# Designing a minibinder against a PAS domain-containing protein

An arginine on one of the target's strands marks this site, offering a positive charge at its tip and a long stem for packing. The target is a PAS domain-containing protein from Alphaproteobacteria, and the binder is a 91-residue miniprotein. All structures and binding effects here come from computation, not experiment.

Target sequence: MANETAAQFSERRMVGRALARWDALRGERRFPNRADCEAFGESGLADNMFLIEVTRNEDHDEVVSSGPTFRSALAIDPVGRKAMKVLPSATERGLSFCRVAAELKKPVADVGQFTNARGEEVLYRSILLPLSDDQENINYLLGAFSYKVAA

Starting binder: EDEEDFDDLFDPQYFKKMRSLLPPKDVIFFSPQFLDQLFKAAESVADEDEAEIDAILDEFLSALNLDPEDLEKLKKIFRRIIKLRRRRRRQ

Predicted complex (target, then binder):
């Protein structure tokens, strides 16, 4: 039932497709676990995905893997960097959507504009999708990112 | 390959569509305009006036239809964000 509803959305926006897939993967559970993320490679979404490890110290939430789309949008490699230093909401607004997603245990969608490391103006959509290996604490956030360089 | 367009990035109907993928309280989404208005209001108040900041956060964030527990968590997060943003401006 829930999987059927998500699969029937014809959504060309990357974040909507990622949300629908996340919902399908969790099934009856509250969240997918980290191992479920391998299924995104099979869906053609892997290039747009990135993974953040959630820590007890919000200053230390870290991008631990990333597809090429997020890298290209930022014009730097985000892997190994703190999420607060690379996520546009954090760098542009000081707003840590990682903490919102992790503490409220809900997906958090974001749209906006930022200047990347190459000096380009970037328009973007992103979503952070909580993952849990124990179904109580959020230990990862699966991100999806799409963008366009503004004229 | 087909490319996602961004012509509707700030379109209010995009926010409505995102909410329709799950029940309204299951996906958190802030429009840029909503955030700009919230921070403008909260940052116009003196740092030490915690009661007024809290009232402003209640006014803006209650529109998200969150459970009371989640609303309190979100207010705490936003108070920290406001302090961080003020520090950045002083530098």
């Amino acid at each position: 039932m829930a999987n059927e509803t998500a699969a029937q959305f014809s959504e060309r926006r990357m974040v909507g497709r990622a949300l629908a897939r996340w919902d399908a993967l969790r099934g009856e559970r509250r969240f997918p676990n980290r191992a479920d993320c391998e299924a995104f490679g099979e869906s053609g979404l892997a290039d747009n995905m990135f993974l953040i490890e959630v820590t007890r110290n919000e200053d230390h939430d870290e991008v631990v893997s990333s597809g090429p789309t997020f890298r290209s949008a930022l014009a730097i490699d985000p892997v190994g960097r703190k999420a607060m230093k690379v996520l546009p909401s954090a760098t542009e607004r000081g707003l840590s959507f990682c903490r919102v997603a992790a503490e409220l245990k809900k997906p958090v969608a974001d749209v906006g504009q930022f200047t990347n490391a190459r000096g380009e103006e970037v328009l973007y959509r992103s979503i952070l999708l909580p993952l849990s290996d124990d179904q109580e604490n959020i230990n990862y956030l699966l991100g999806a990112f799409s963008y366009k360089v503004a004229a | 390959e087909d490319e996602e367009d961004f012509d509707d990035l700030f379109d209010p109907q995009y926010f409505k569509k995102m909410r329709s993928l799950l029940p309204p309280k299951d996906v958190i989404f802030f429009s840029p305009q909503f955030l700009d208005q919230l921070f403008k209001a909260a940052e116009s108040v003196a740092d030490e006036d915690e009661a007024e900041i809290d009232a402003i956060l209640d006014e803006f964030l209650s529109a998200l239809n969150l459970d009371p527990e989640d609303l309190e968590k979100l207010k705490k997060i936003f108070r920290r964000i406001i302090k961080l943003r003020r520090r950045r401006r002083r530098q």

At the outset, the binder's acidic first helix and the following loop gather around that arginine, target Arg125. A short binder strand pairs with the target backbone at Pro107 and Ala109, while the last helix lies across target Leu95, Val100 and Leu104. Each step makes replacements in the template, the best binder so far, and is judged against it.

## Step 1: phenylalanine in place of Leu21, proline in place of Leu22, glutamate in place of Arg88

Predicted affinity falls. The leucines pack on target Phe9 and Leu19, whereas their successors merely graze residues near the target's N-terminus. Glu88 also gives up the arginine's hydrogen bond to the backbone of target Ala90. Any of these losses could contribute, and the starting binder remains the template.

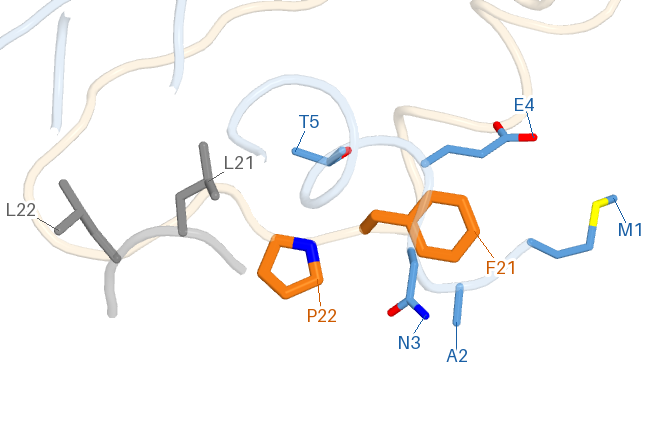
Phe21 and Pro22 near target Asn3, Glu4 and Thr5, with the old binder overlaid on the new pose, old side chains gray, new ones orange and target residues blue. Dashes in these pictures mark polar contacts in a single prediction; the text counts only contacts that most of the models share.

## Step 2: methionine in place of Ile28, aspartate in place of Leu74, tryptophan in place of Arg85

The modelled interaction gets much weaker, and the set is dropped. Met28 preserves the strand pairing but loses isoleucine's packing on target Val100 and Leu104. Asp74 abandons the same pair, plausibly because a carboxylate is ill suited to a nonpolar surface. Trp85 still hydrogen-bonds to the backbone of target Arg93 but no longer packs on it.

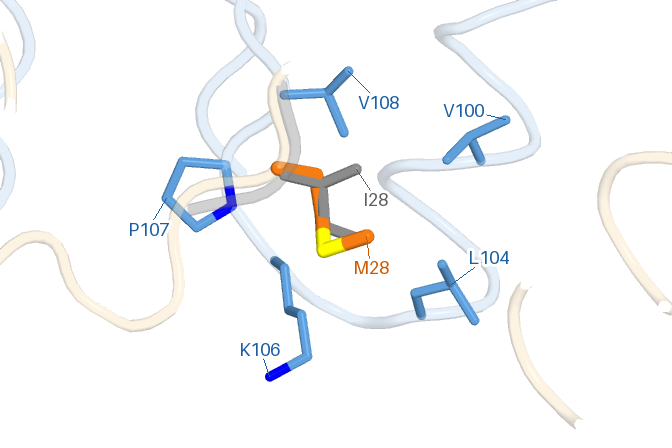
Methionine in place of Ile28, beside target Val100, Leu104 and Lys106 to Val108.

## Step 3: serine in place of Pro32

This replacement is predicted to boost binding, and it enters the template. Pro32, at the start of the binder's third helix, packs on target Val111. Ser32 instead forms a backbone-to-backbone hydrogen bond with it, and binder Phe30 gains another with target Ala109. Proline has no amide hydrogen to donate, so removing it probably lets the strand pairing extend.

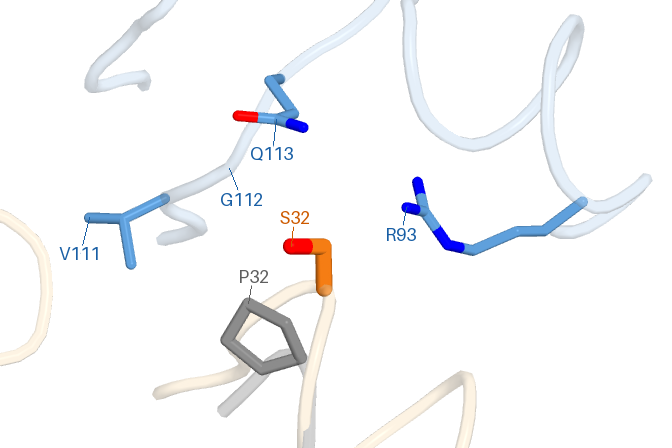
Serine in place of Pro32, with target Arg93, Val111, Gly112 and Gln113.

## Step 4: tyrosine in place of Phe6, valine in place of Ser32, tryptophan in place of Leu74

Predicted affinity falls sharply, so the template stands. Phe6 nestles among target Leu123 to Arg125 and Ser146 to Lys148, but Tyr6 retains only Lys148. Val32 bonds to the backbone of target Ala109 instead of Val111, and Trp74 leaves target Val100 for Leu104 and Lys106. The whole pose shifts, perhaps to accommodate the extra bulk, so no single replacement can be blamed.

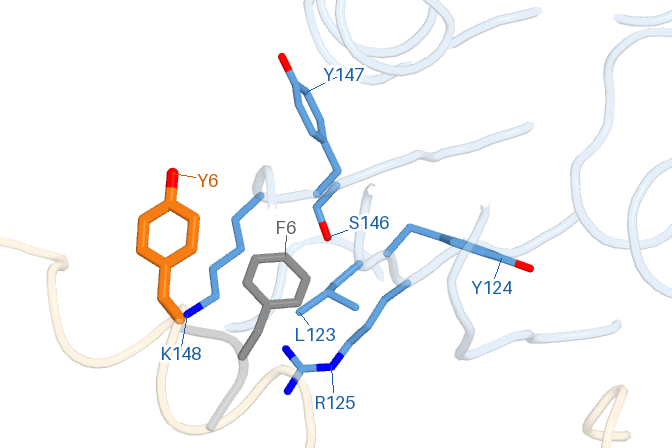
Tyrosine in place of Phe6, with target Leu123 to Arg125 and Ser146 to Lys148.

## Step 5: leucine in place of Asp8, glycine in place of Glu59, serine in place of Asp70

Predicted binding is essentially unchanged, and the set is not adopted. Leu8 forfeits salt bridges to target Arg13 and Arg125, and Ser70 the bridge to target Lys106. Binder Asp11 and Asp67 pick up Arg13 and Lys106, which may compensate. Position 59 has no steady target contact in either form.

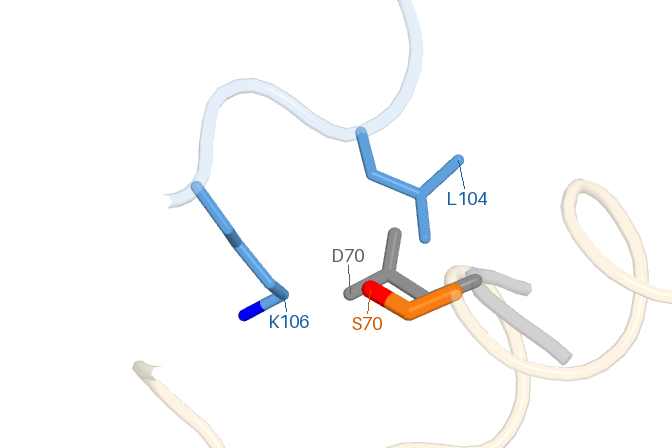
Serine in place of Asp70, beside target Leu104 and Lys106.

## Step 6: glutamine in place of Phe10, tyrosine in place of Leu35, arginine in place of Ile81

The trio is predicted to impair binding severely and is discarded. Gln10 trades the ring's packing on target Val111 and Gly112 for Leu123, while Tyr35 loses target Leu95. Arg81 keeps Leu95 and adds a salt bridge to target Glu58 and a hydrogen bond to the Gly94 backbone. These polar gains apparently cannot offset the disturbed nonpolar packing.

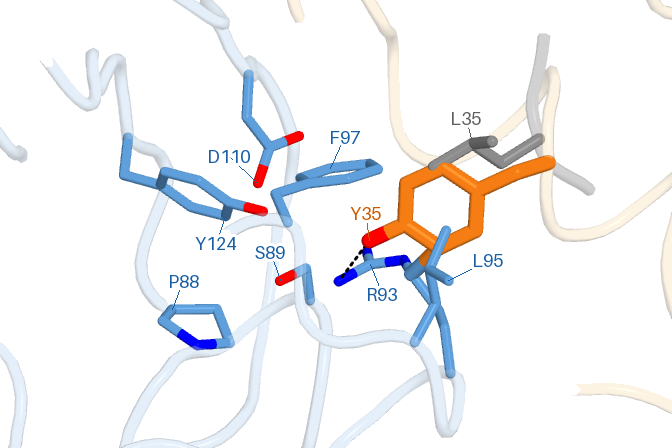
Tyrosine in place of Leu35, near target Arg93, Leu95 and Phe97.

## Step 7: aspartate in place of Glu4

The variant is level with the template by the score and is not kept. The shorter acid in the first helix still touches target Arg13 and hydrogen-bonds to Ser146, but misses the Met14 backbone and the salt bridge to Arg125. Binder Asp8 loses its bridges too, suggesting that these charge pairs individually add little.

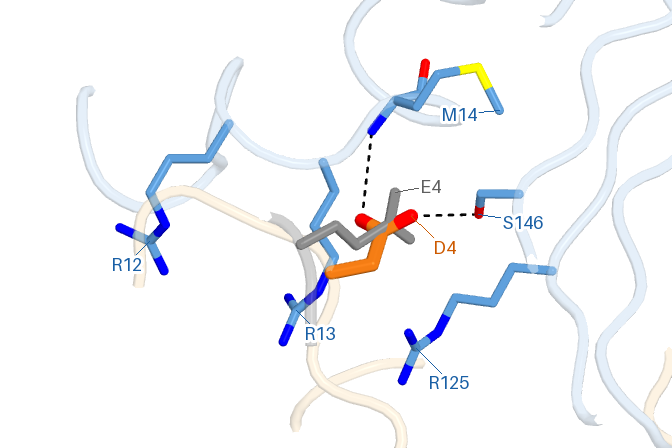
Aspartate in place of Glu4, among target Arg13, Met14, Arg125 and Ser146.

## Step 8: asparagine in place of Ser31, glutamate in place of Asp47, leucine in place of Phe78

Predicted affinity holds steady, as does the template. Asn31 packs on target Val111, which serine only brushes, and position 47 stays clear of the interface. Leu78 covers target Leu95 as phenylalanine does, so an aromatic ring seems unnecessary there.

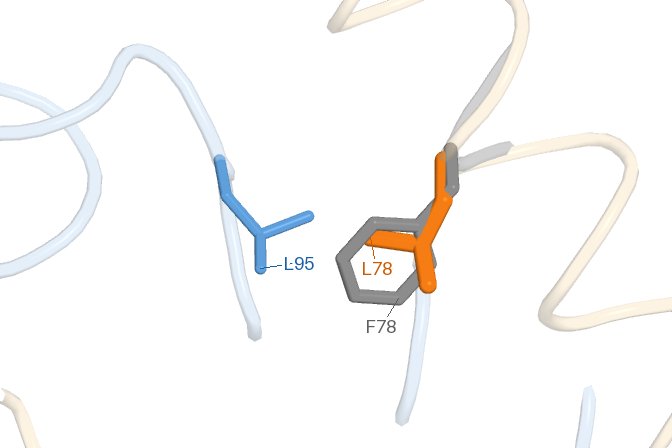
Leucine in place of Phe78, against target Leu95.

## Step 9: glycine in place of Asp2, methionine in place of Leu22, tryptophan in place of Phe78

This variant is far inferior by the score and is set aside. Gly2 loses only a glancing contact with target Arg12, and Trp78 still packs on target Leu95. The clearest change is in the loop, where Met22 leaves target Leu19 and Asp23 and just brushes Ala109. That echoes step 1, although tryptophan's bulk could also be costly.

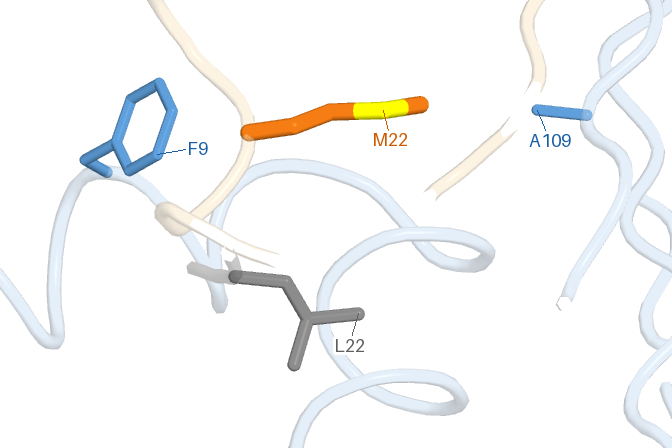
Methionine in place of Leu22, with target Phe9 and Ala109 and the old binder overlaid on the new pose.

## Step 10: tryptophan in place of Tyr14

The modelled interaction is about as strong as before, so tyrosine stays. In the second helix, the larger ring keeps the packing on target Arg13 and Arg125 and adds Val15 and Val111. The contacts do not explain why wider coverage brings no benefit.

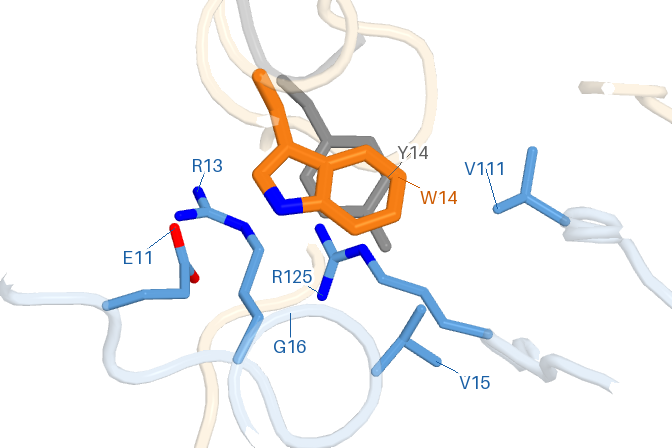
Tryptophan in place of Tyr14, among target Arg13, Val15, Val111 and Arg125.

## Step 11: serine in place of Asp70

Made alone, this replacement leaves predicted binding much the same and is not retained. Asp70 packs on target Leu104 and pairs with Lys106, while serine scarcely reaches either. As step 5 suggests, this salt bridge appears dispensable.

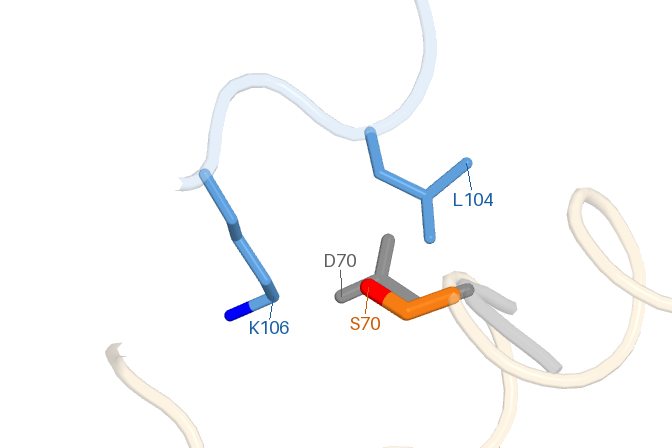
Serine in place of Asp70, with target Leu104 and Lys106.

## Step 12: aspartate in place of Glu3

Predicted affinity does not appreciably move, and glutamate stays. Glu3 only skims target Arg12, and aspartate makes no steady contact. With the charge preserved, there is probably little to lose.

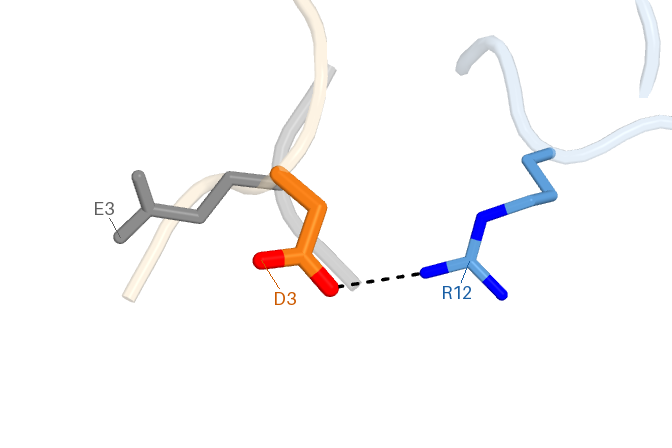
Aspartate in place of Glu3, near target Arg12.

## Step 13: aspartate in place of Glu4, alanine in place of Phe30, glycine in place of Leu35

Together these are predicted to diminish binding greatly, and none is kept. Asp4 repeats its behavior from step 7, where it is neutral, so suspicion falls on the others. Ala30 loses packing on target Val108 and a backbone bond to Val111. Gly35 gives up nearly all of leucine's contact with target Arg93, Leu95 and Phe97, and may also loosen its helix.

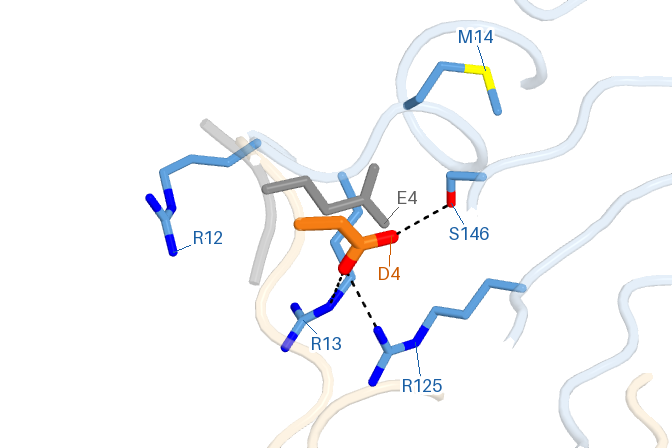
Aspartate in place of Glu4, with target Arg12 to Met14, Arg125 and Ser146.

## Step 14: lysine in place of Asp2, tyrosine in place of Phe15, serine in place of Lys73

The variant ties with the template by the score and is not adopted. Position 2 only grazes target Arg12, whichever charge it carries. Tyr15 packs on target Val111 more fully than phenylalanine does, and Ser73 maintains lysine's contact with target Leu104. Little is given up, which fits the outcome.

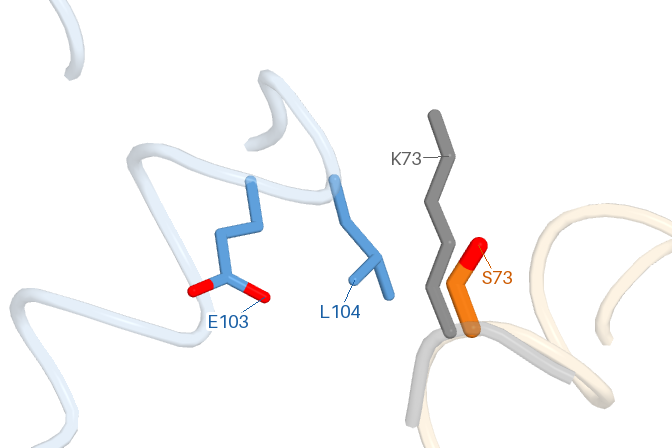
Serine in place of Lys73, beside target Glu103 and Leu104.

## Step 15: arginine in place of Glu4, threonine in place of Leu35, leucine in place of Phe78

Predicted affinity rises, and all three replacements join the template. Arg4 makes no steady target contact, but binder Glu1 takes over the old glutamate's role at target Arg13, Met14, Arg125 and Ser146. The backbones of binder Asp8 and Leu9 also gain hydrogen bonds to Arg125.

Thr35 exchanges leucine's packing for a hydrogen bond to target Arg93, and Leu78 stays on target Leu95. Since Leu78 also appears in the neutral step 8, the rearranged N-terminus and the threonine are the likelier causes, but neither is tested alone.

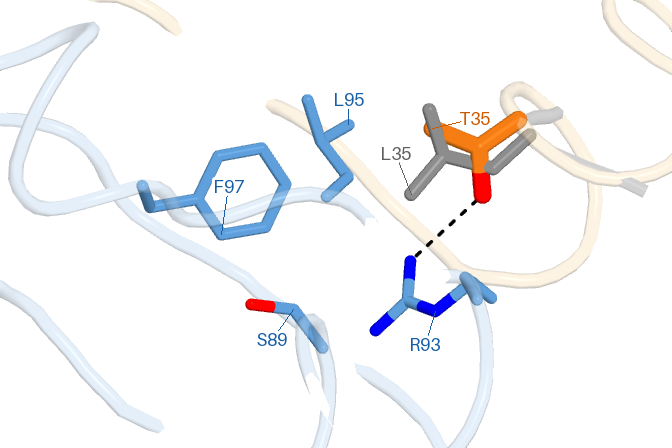
Threonine in place of Leu35, with target Ser89, Arg93, Leu95 and Phe97.

## Step 16: aspartate in place of Glu3

On the new template, predicted binding is again unchanged, and glutamate remains. Position 3 now packs on target Lys148, and either acid does so, suggesting that side-chain length matters little.

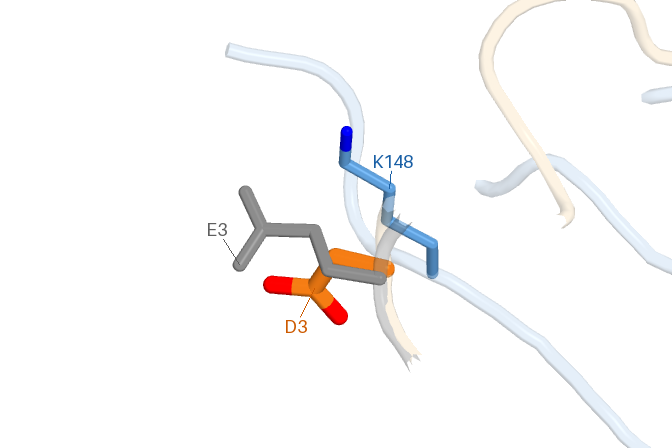
Aspartate in place of Glu3, beside target Lys148.

## Step 17: methionine in place of Ile77

The modelled interaction gets neither stronger nor weaker, so isoleucine stays. Both side chains pack from the last helix onto target Val100 and Glu103. Nonpolar coverage seems to count for more here than branching.

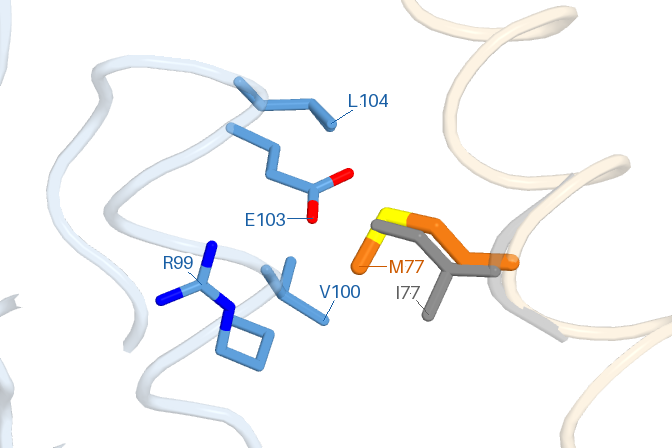
Methionine in place of Ile77, against target Arg99, Val100, Glu103 and Leu104.

## Step 18: valine in place of Phe15

This replacement is predicted to impair binding and is rejected. Phe15 packs on target Val111, whereas valine makes no steady contact, and binder Glu1 loses its bond to the target Met14 backbone. Given that tyrosine is tolerated in step 14, the position probably needs the reach of a large side chain.

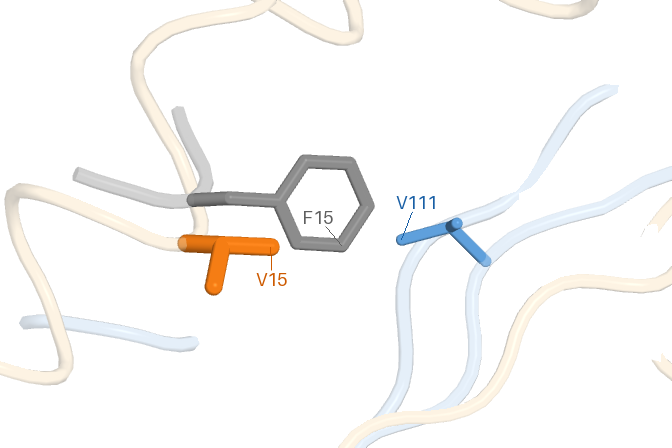
Valine in place of Phe15, near target Val111.

## The final design

The best design is the template from step 15, carrying Arg4, Ser32, Thr35 and Leu78. It is superior to the starting binder by the score, and its interface is predicted with confidence.

Final binder: EDERDFDDLFDPQYFKKMRSLLPPKDVIFFSSQFTDQLFKAAESVADEDEAEIDAILDEFLSALNLDPEDLEKLKKILRRIIKLRRRRRRQ

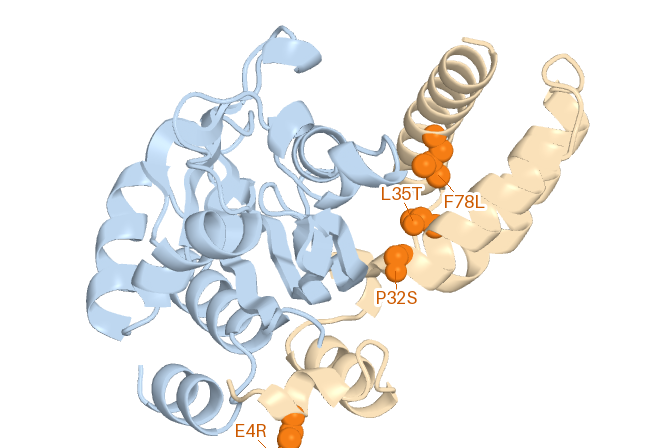
The final complex, with the target pale blue, the binder pale orange and side chains that differ from the start as orange spheres.

## What this target wants from a binder

The predictions favor a binder strand that pairs with the target backbone at Pro107, Ala109 and Val111, with serine rather than proline at binder position 32. Around it they favor nonpolar packing: binder Phe15 on target Val111, Phe6 between Leu123 and Lys148, Leu22 on Leu19, Ile28 and Phe30 on Val108, and Leu74 on Val100. Of these, only Phe15 is tested alone; the others are inferred from combined replacements.

Near target Arg125, the preferred design combines an N-terminal acid with hydrogen bonds from the binder backbone, although individual salt bridges look expendable. Binder position 35 accepts threonine facing target Arg93, and positions 77 and 78 accept medium-sized nonpolar side chains.

The predictions argue against shrinking Phe15 to valine. More tentatively, they disfavor alanine at binder position 30, glycine or tyrosine at 35, aspartate or tryptophan at 74, and proline or methionine at 22.